The target was a DUF6894 domain-containing protein from Methylobacteriaceae.

Target sequence: MPRYFFNVIDGTNLHDDEGTDLPDLETARCVAIRYAGALLEESGLRLRFGDTWHLEATDEARNVLFQLDFRVRPTP

Starting nanobody (VHH), numbered sequentially along the chain: QVQLVESGGGLVQAGGSLRLSCAASGRSWFVQSLGWFRQAPGKERESVAAINRVNGETHYADSVKGRFTISRDNSKNTVYLQMNSLKPEDTAVYYCAAGLRIGLINIGRYSYWGQGTQVTVSS

A model of the two together, with the target as the first chain:
Amino acid sequence: MPRYFFNVIDGTNLHDDEGTDLPDLETARCVAIRYAGALLEESGLRLRFGDTWHLEATDEARNVLFQLDFRVRPTP
Amino acid sequence: QVQLVESGGGLVQAGGSLRLSCAASGRSWFVQSLGWFRQAPGKERESVAAINRVNGETHYADSVKGRFTISRDNSKNTVYLQMNSLKPEDTAVYYCAAGLRIGLINIGRYSYWGQGTQVTVSS
């Protein structure tokens, strides 16, 4: 079963050292979305206008498989 | 955001069994890890057992392998710790903990803690 690593990129470069075995990439994407939602909710409103927040999903070799991006953009 | 309620602690003779329960409520469906930690007087809090809520993967401390079993109820965010063949050295306050970050082993990944339940094993 493939092992996926979910790293949060918010200026601190904290990474997932343990990983999670999941059956496929589609499942990993769903897990990543739920995980990102929980982390963003827990952190409150620390993102300001213009700030970005990223979550990378990698394999064991650290190849980036997909990325989630969140940004607060002001509109004219 | 997450509330944890432990139950099942108590006094038991060496060789006996206890089953601890931990019910997670609130926004508990976002929890990635649920686990049991313990702290004996004068010692640091240590991991006992943990379960990954997403895939069911488990971790056990070496001192409890083969004697303790962590399990969960899939219909609710409840985890159990079945403690068999209890020894006096298992005497401690047992804490339920939950983490929003992925990771079973690292105590720093656990953000929510119960109040603890005393387990006392007499010789």

All structures and effects on binding were computed rather than measured, with each outcome judged from how a structure prediction model rated the interface.

## Mutant 1: N55D+L100I+I102V

The triple change N55D+L100I+I102V lowered predicted affinity. In the starting binder, N55 in CDR2 lay against target T20 and hydrogen-bonded to the backbone of target D21. In CDR3, L100 rested on target E42, and I102 on target F6 and Y35. The mutant could not be placed reliably on the target, and the loss could not be assigned to any one change. The starting design remained the parent sequence.

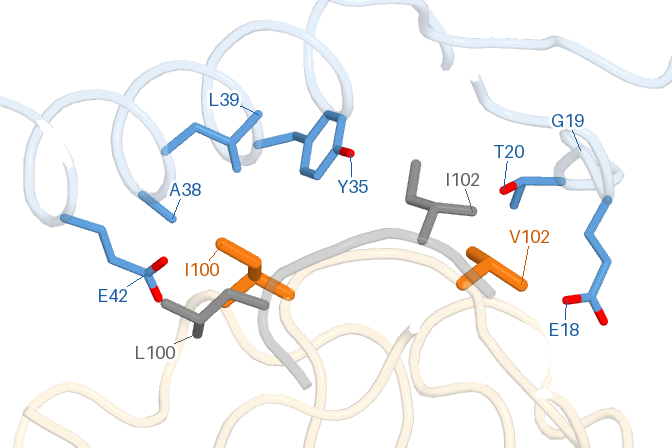
Binder changes I102V and L100I near target Y35, L39 and E42, with old side chains in gray, new ones in orange and target residues in blue. These views use one predicted model apiece and draw its polar contacts as dashes; only those that persist from model to model count as bonds in the text.

## Mutant 2: G103T

With G103T, the modelled interaction was about as strong as before. Binder G103 in CDR3 had only grazed target E18, whereas threonine hydrogen-bonded to it. Binder V54 also gained contact with target T20, but binder I105 lost its backbone hydrogen bond to target E18. These effects may have cancelled, and the change was not kept.

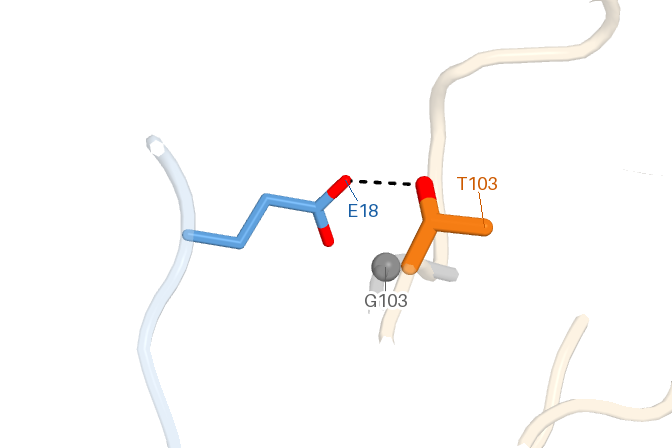
Binder change G103T beside target E18.

## Mutant 3: L104K

L104K weakened the modelled interaction. Binder L104 had hydrogen-bonded to target E18 through its backbone, a bond that lysine could in principle also make, yet no dependable bound arrangement emerged. The contacts did not explain the loss, although this part of CDR3 may need a nonpolar side chain to hold its shape. Leucine stayed.

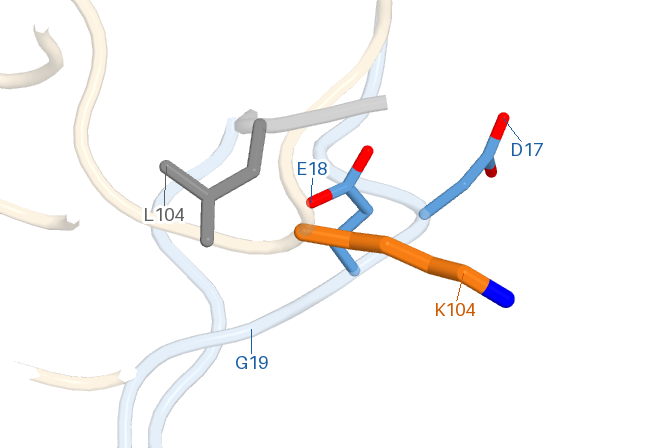
Binder change L104K, overlaid on the parent's pose near target D17, E18 and G19.

## Mutant 4: I105R

Predicted affinity was higher with I105R. Arginine preserved the backbone hydrogen bond to target E18, though not the isoleucine's packing against that residue, and binder R101 gained a salt bridge to target E42. A positive charge plausibly suited the acidic target loop around E18, even without a salt bridge of its own in this model. The mutant became the parent sequence.

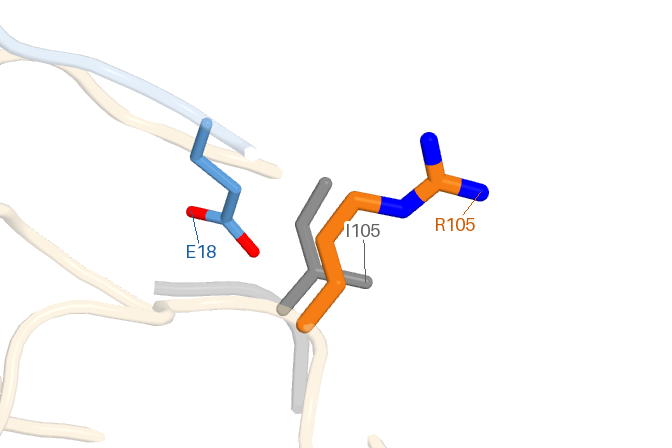
Binder change I105R next to target E18.

## Mutant 5: N55D

On its own, N55D made the modelled interaction far weaker. Binder N55 had touched target T20 and hydrogen-bonded to the backbone of target D21, but with aspartate the binder had no reliable placement. Aspartate matches asparagine in size, so the likelier causes were the loss of a hydrogen-bond donor and a new negative charge beside target D21. The change was rejected, and it may also have contributed to the loss in mutant 1.

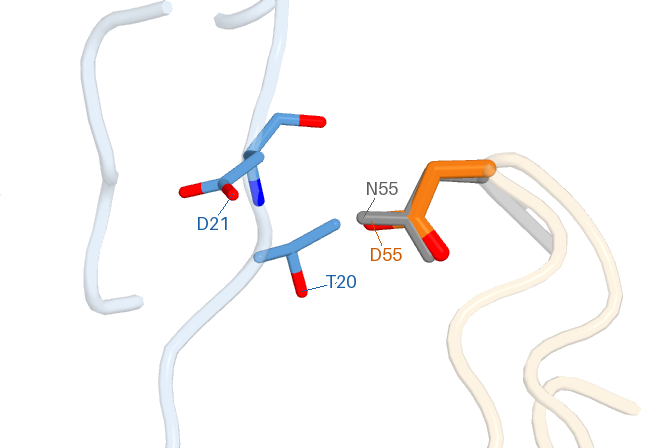
Binder change N55D, overlaid on the parent's pose beside target T20 and D21.

## Mutant 6: R101H

R101H left predicted affinity essentially unchanged. Histidine lay against target L14 and L39 as arginine had, but gave up the salt bridge to target E42. Meanwhile, hydrogen bonds appeared between binder N52 and target T20, and between binder Y112 and target E42. The salt bridge thus seemed dispensable or replaceable. The parent sequence stood.

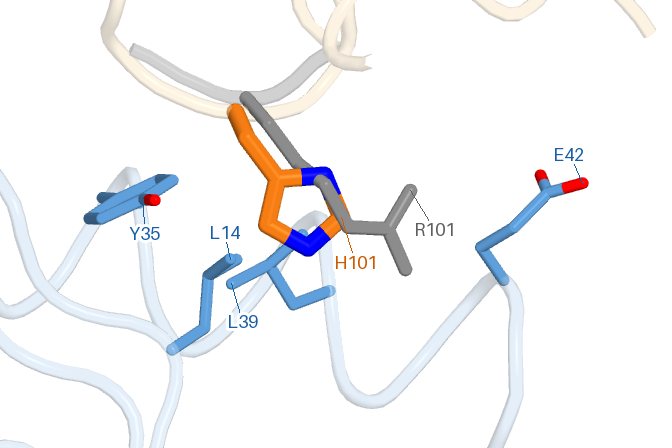
Binder change R101H among target L14, Y35, L39 and E42.

## Mutant 7: Q32N+R101H+N106R

Together, Q32N+R101H+N106R strengthened the modelled interaction. Binder N106 had scarcely reached target E18, whereas R106 formed a salt bridge with target D17, and binder N52 gained a hydrogen bond to target T20. Other contacts thinned: the shorter N32 drew back from target Y35, H101 kept target L14 but not L39 or E42, and binder I102 left target D16.

The new salt bridge was a plausible source of the gain, but only R101H had been tested alone, so no single change could be credited. All three were carried forward.

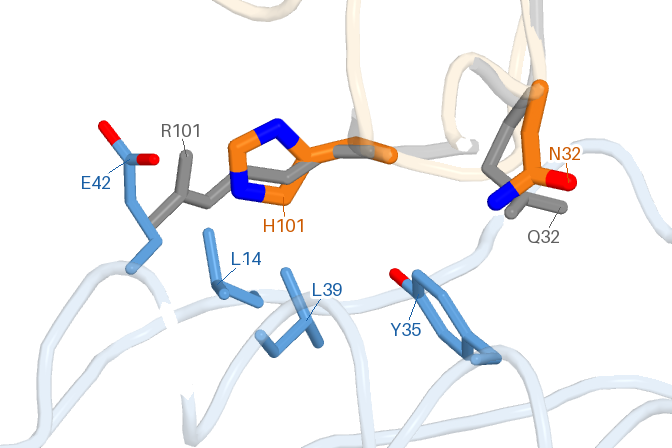
Binder changes R101H and Q32N with target L14, Y35, L39 and E42.

## Mutant 8: I102L

I102L raised predicted affinity. Isoleucine had sat against target F6, on a strand, and target Y35, on a helix. Leucine kept both and also reached V31 on that helix. Elsewhere, binder F30 met target E41, binder L100 met target L39, and binder H101 hydrogen-bonded to target Y35, while binder N52 lost its bond to target T20. Leucine branches farther from the backbone than isoleucine, which probably fitted this hydrophobic patch better. It entered the parent sequence.

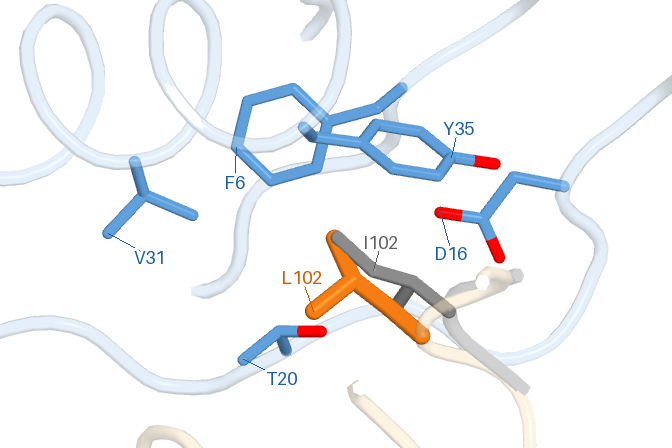
Binder change I102L among target F6, V31 and Y35.

## Mutant 9: E57R

The charge reversal E57R gave a weaker modelled interaction. Binder E57 in CDR2 had formed a salt bridge with target R3, despite lying near the like-charged target D21. Arginine hydrogen-bonded to the backbone of target E18 and G19, but placed a positive charge beside R3. Binder N52 also regained its bond to target T20, and binder F30 lost contact with target E41. Exchanging attraction for repulsion apparently outweighed the new bonds, and E57 was retained.

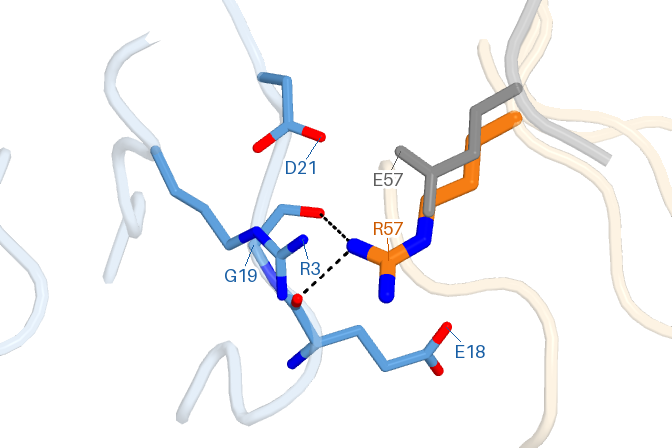
Binder change E57R with target R3, E18, G19 and D21.

## Mutant 10: L104I

After L104I, predicted affinity was higher. Both residues made the same backbone hydrogen bond to target E18, so the contacts offered no explanation. Isoleucine, which is nonpolar unlike the lysine tried earlier and branches close to the backbone, may have steadied the CDR3 loop. This mutant became the parent sequence.

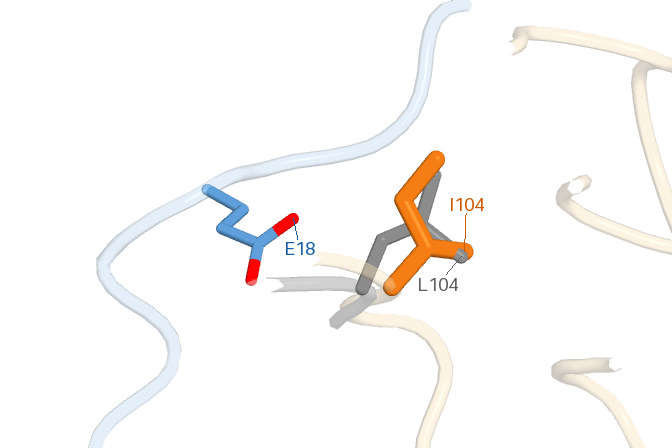
Binder change L104I beside target E18.

## Mutant 11: E57R

Repeated in the parent sequence that now carried I104, E57R lowered predicted affinity. The salt bridge to target R3 again gave way to two neighboring positive charges, and this time arginine hydrogen-bonded only to the backbone of target G19. The repeat supported the inference that R3 determined which charge suited this position. The change was discarded.

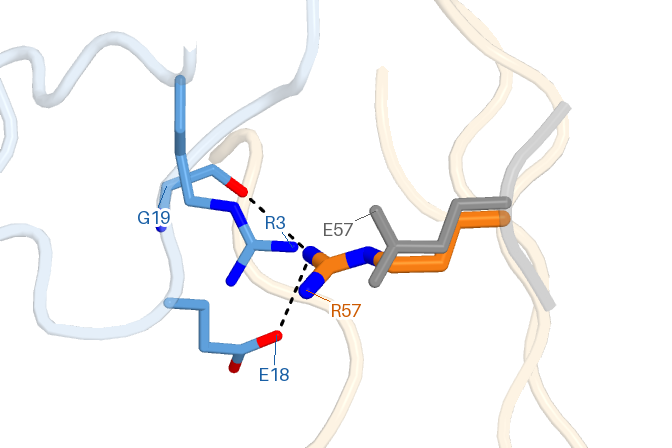
Binder change E57R near target R3, E18 and G19.

## Mutant 12: R106E

The modelled interaction became weaker with R106E. Binder R106 had paired with target D17, whereas glutamate brought a second carboxylate close to it. The result suggested that charge mattered here, although a reversal could not separate the value of the lost salt bridge from the cost of the new repulsion. R106 was kept.

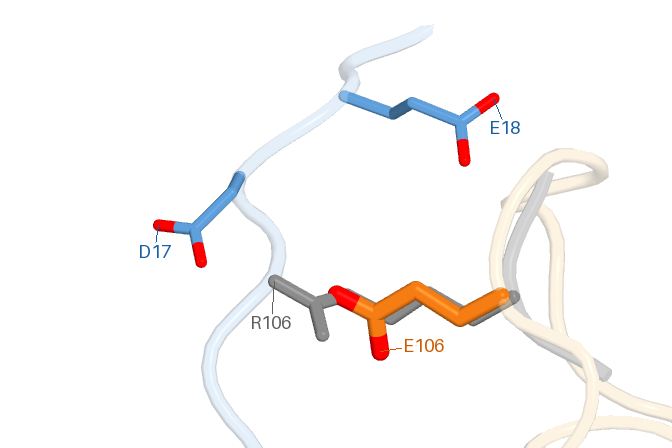
Binder change R106E near target D17 and E18.

## Mutant 13: W29Y

W29Y made no appreciable difference to predicted affinity. Binder W29 in CDR1 had no consistent contact with the target, and tyrosine only brushed target R34. Exchanging aromatic rings at the rim of the interface presumably left little to gain or lose, and the parent sequence kept its tryptophan.

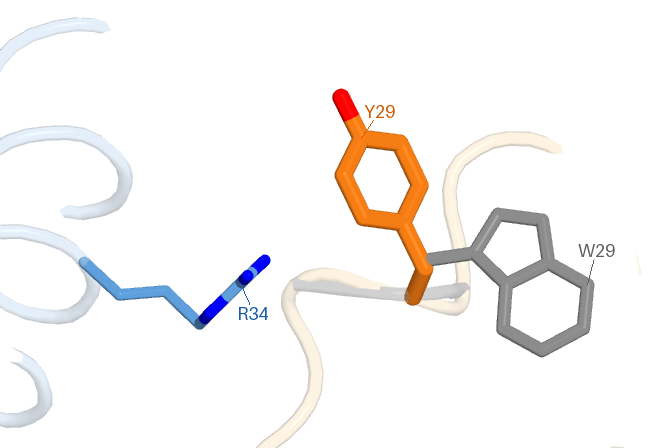
Binder change W29Y near target R34.

## Mutant 14: L100G

With L100G, predicted affinity fell sharply. Binder L100 had been seated against L39 and E42 on the target helix. Glycine, lacking a side chain, offered only a backbone hydrogen bond to target E42. Binder S111 gained a hydrogen bond to that same glutamate and binder Y112 settled against it, but these contacts did not compensate. Lost packing, perhaps with greater loop flexibility, was the likely cause. Leucine was retained.

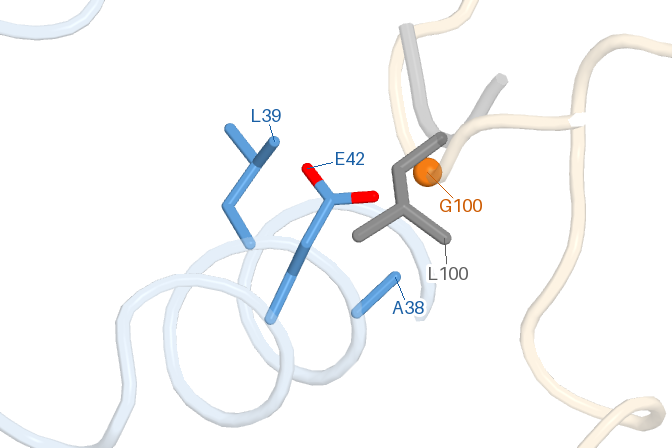
Binder change L100G facing target A38, L39 and E42.

## Mutant 15: R109L

R109L left the modelled interaction much as it was. Binder R109 had hydrogen-bonded to the backbone of target H15, whereas leucine made only glancing contact with target E18. Neither that bond nor the positive charge appeared essential at this CDR3 position. The change was not adopted.

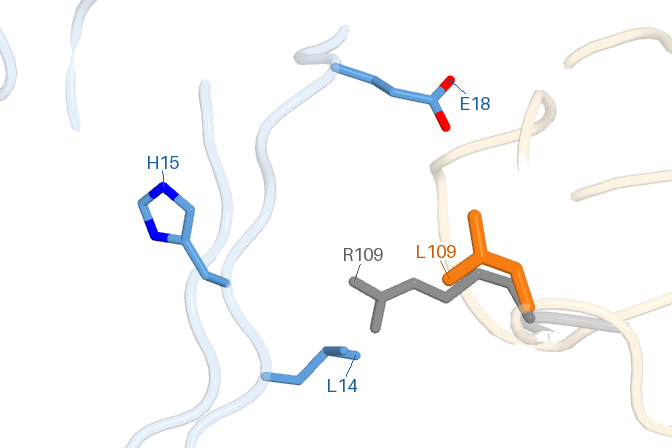
Binder change R109L with target L14, H15 and E18.

## Mutant 16: F30R+E57M+Y112W

For F30R+E57M+Y112W, predicted affinity was lower. Binder F30 had rested on target A38, while R30 lay along target E41 and formed a salt bridge with it. M57 touched target D21 but could not pair with target R3, and W112 replaced a hydrogen bond to target E42 with packing. Binder N55 also lost contact with target T20. Losing the bridge to R3 echoed the E57R mutants, but the three effects could not be separated. None of the changes was kept.

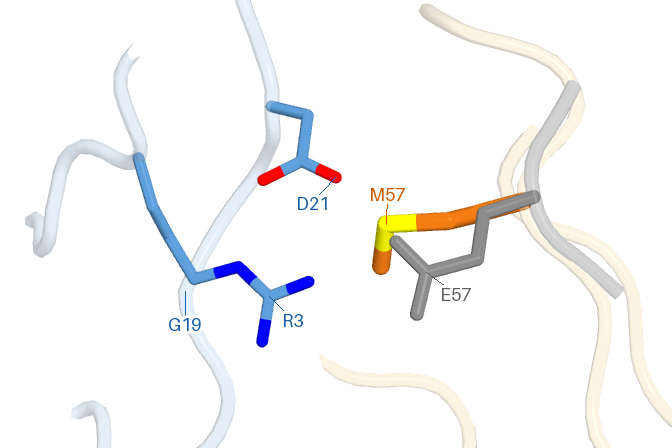
Binder change E57M near target R3, G19 and D21.

## Mutant 17: R105N

R105N weakened the modelled interaction. In the parent sequence, binder R105 by now engaged target E18 through a backbone hydrogen bond, packing and a salt bridge. Asparagine preserved the backbone bond and packing, but substituted a neutral hydrogen bond for the salt bridge. Arginine had now outperformed both isoleucine and asparagine, suggesting a preference for a long, positive side chain, and it stayed.

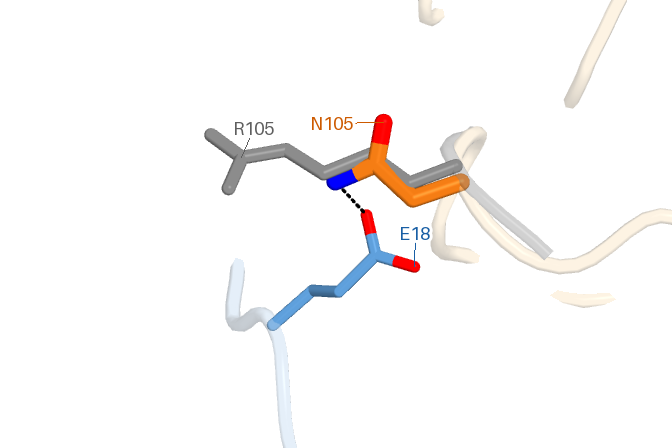
Binder change R105N next to target E18.

## Mutant 18: L102Y+G103N+R109I

The modelled interaction was far weaker with L102Y+G103N+R109I. Binder Y102 still contacted target F6, V31 and Y35, and added a hydrogen bond to the V31 backbone. Where glycine had hardly met the target, N103 lay against target D16 and E18 and hydrogen-bonded to D16. I109 lost the bond to target H15 and found no stable partner.

These contacts did not account for so large a loss. A bulkier, more polar residue in the hydrophobic patch may have been costly, but L102Y was not tested alone. The mutant was set aside.

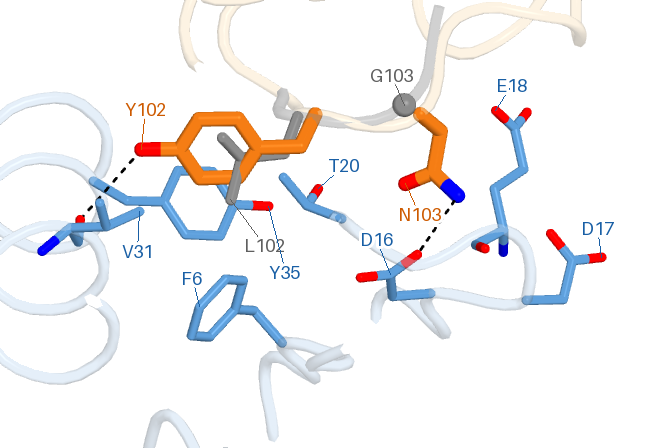
Binder changes L102Y and G103N with target F6, D16, E18, V31 and Y35.

## Mutant 19: L102N+R109P+Y112W

L102N+R109P+Y112W greatly lowered predicted affinity. In the parent sequence, L102 had covered the target's hydrophobic patch, while R109 and Y112 had hydrogen-bonded to target H15 and E42, respectively. The mutant yielded no trustworthy complex for comparison. Polar asparagine probably suited the patch poorly, and proline or the larger tryptophan could have distorted CDR3, but their separate effects were unknown. The parent sequence was unchanged.

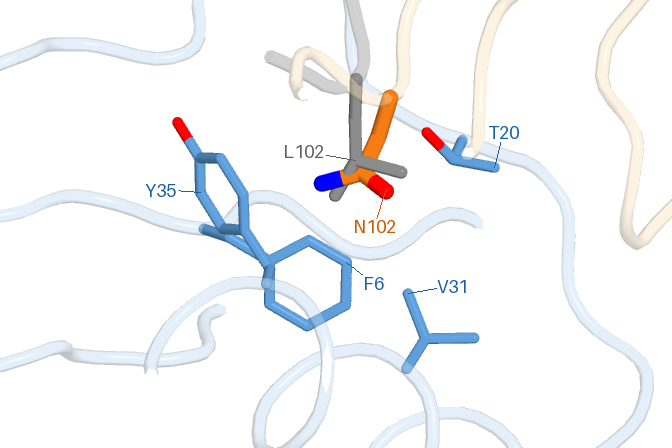
Binder change L102N with target F6, T20, V31 and Y35.

## The resulting design

The best design overall was mutant 10, which carried Q32N+R101H+I102L+L104I+I105R+N106R. Its predicted affinity was far higher than that of the starting nanobody, and its interface was modelled with moderate confidence.

Final sequence: QVQLVESGGGLVQAGGSLRLSCAASGRSWFVNSLGWFRQAPGKERESVAAINRVNGETHYADSVKGRFTISRDNSKNTVYLQMNSLKPEDTAVYYCAAGLHLGIRRIGRYSYWGQGTQVTVSS

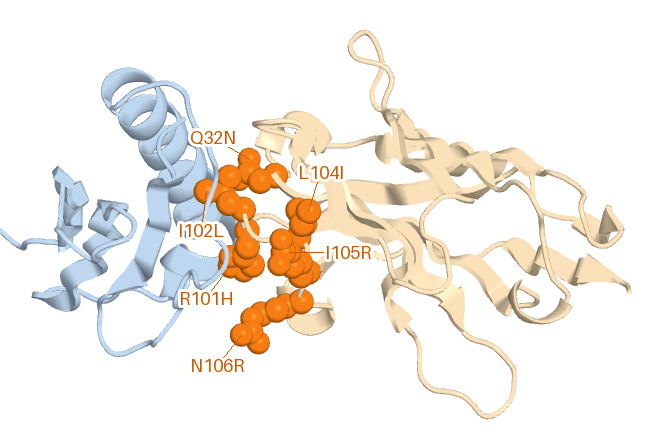
The whole final complex, with the target in pale blue, the binder in pale orange and side chains that differ from the start as orange spheres.

## What the target asked of a binder

The predictions favored a CDR3 that matched two kinds of target surface. On the nonpolar surface, they favored leucine at binder position 102 against target F6, V31 and Y35, and leucine at 100 against target L39 and the adjoining E42. Along the acidic loop, they favored arginines at binder positions 105 and 106, paired with target E18 and D17. Positive charge was not a general remedy, since binder position 104 did best with isoleucine and poorly with lysine.

In CDR2, the predictions favored a neutral amide at 55 beside target T20 and D21, and a glutamate at 57 opposite target R3. Binder positions 29, 101, 103 and 109 tolerated the single changes tried. The changes to avoid were a negative charge at binder position 55 or 106, a positive charge at 57 or 104, loss of the charge at 105, removal of the side chain at 100 and, less certainly, a polar or oversized residue at 102. Added hydrogen bonds generally did not restore predicted affinity once hydrophobic packing or a well-placed charge had been lost.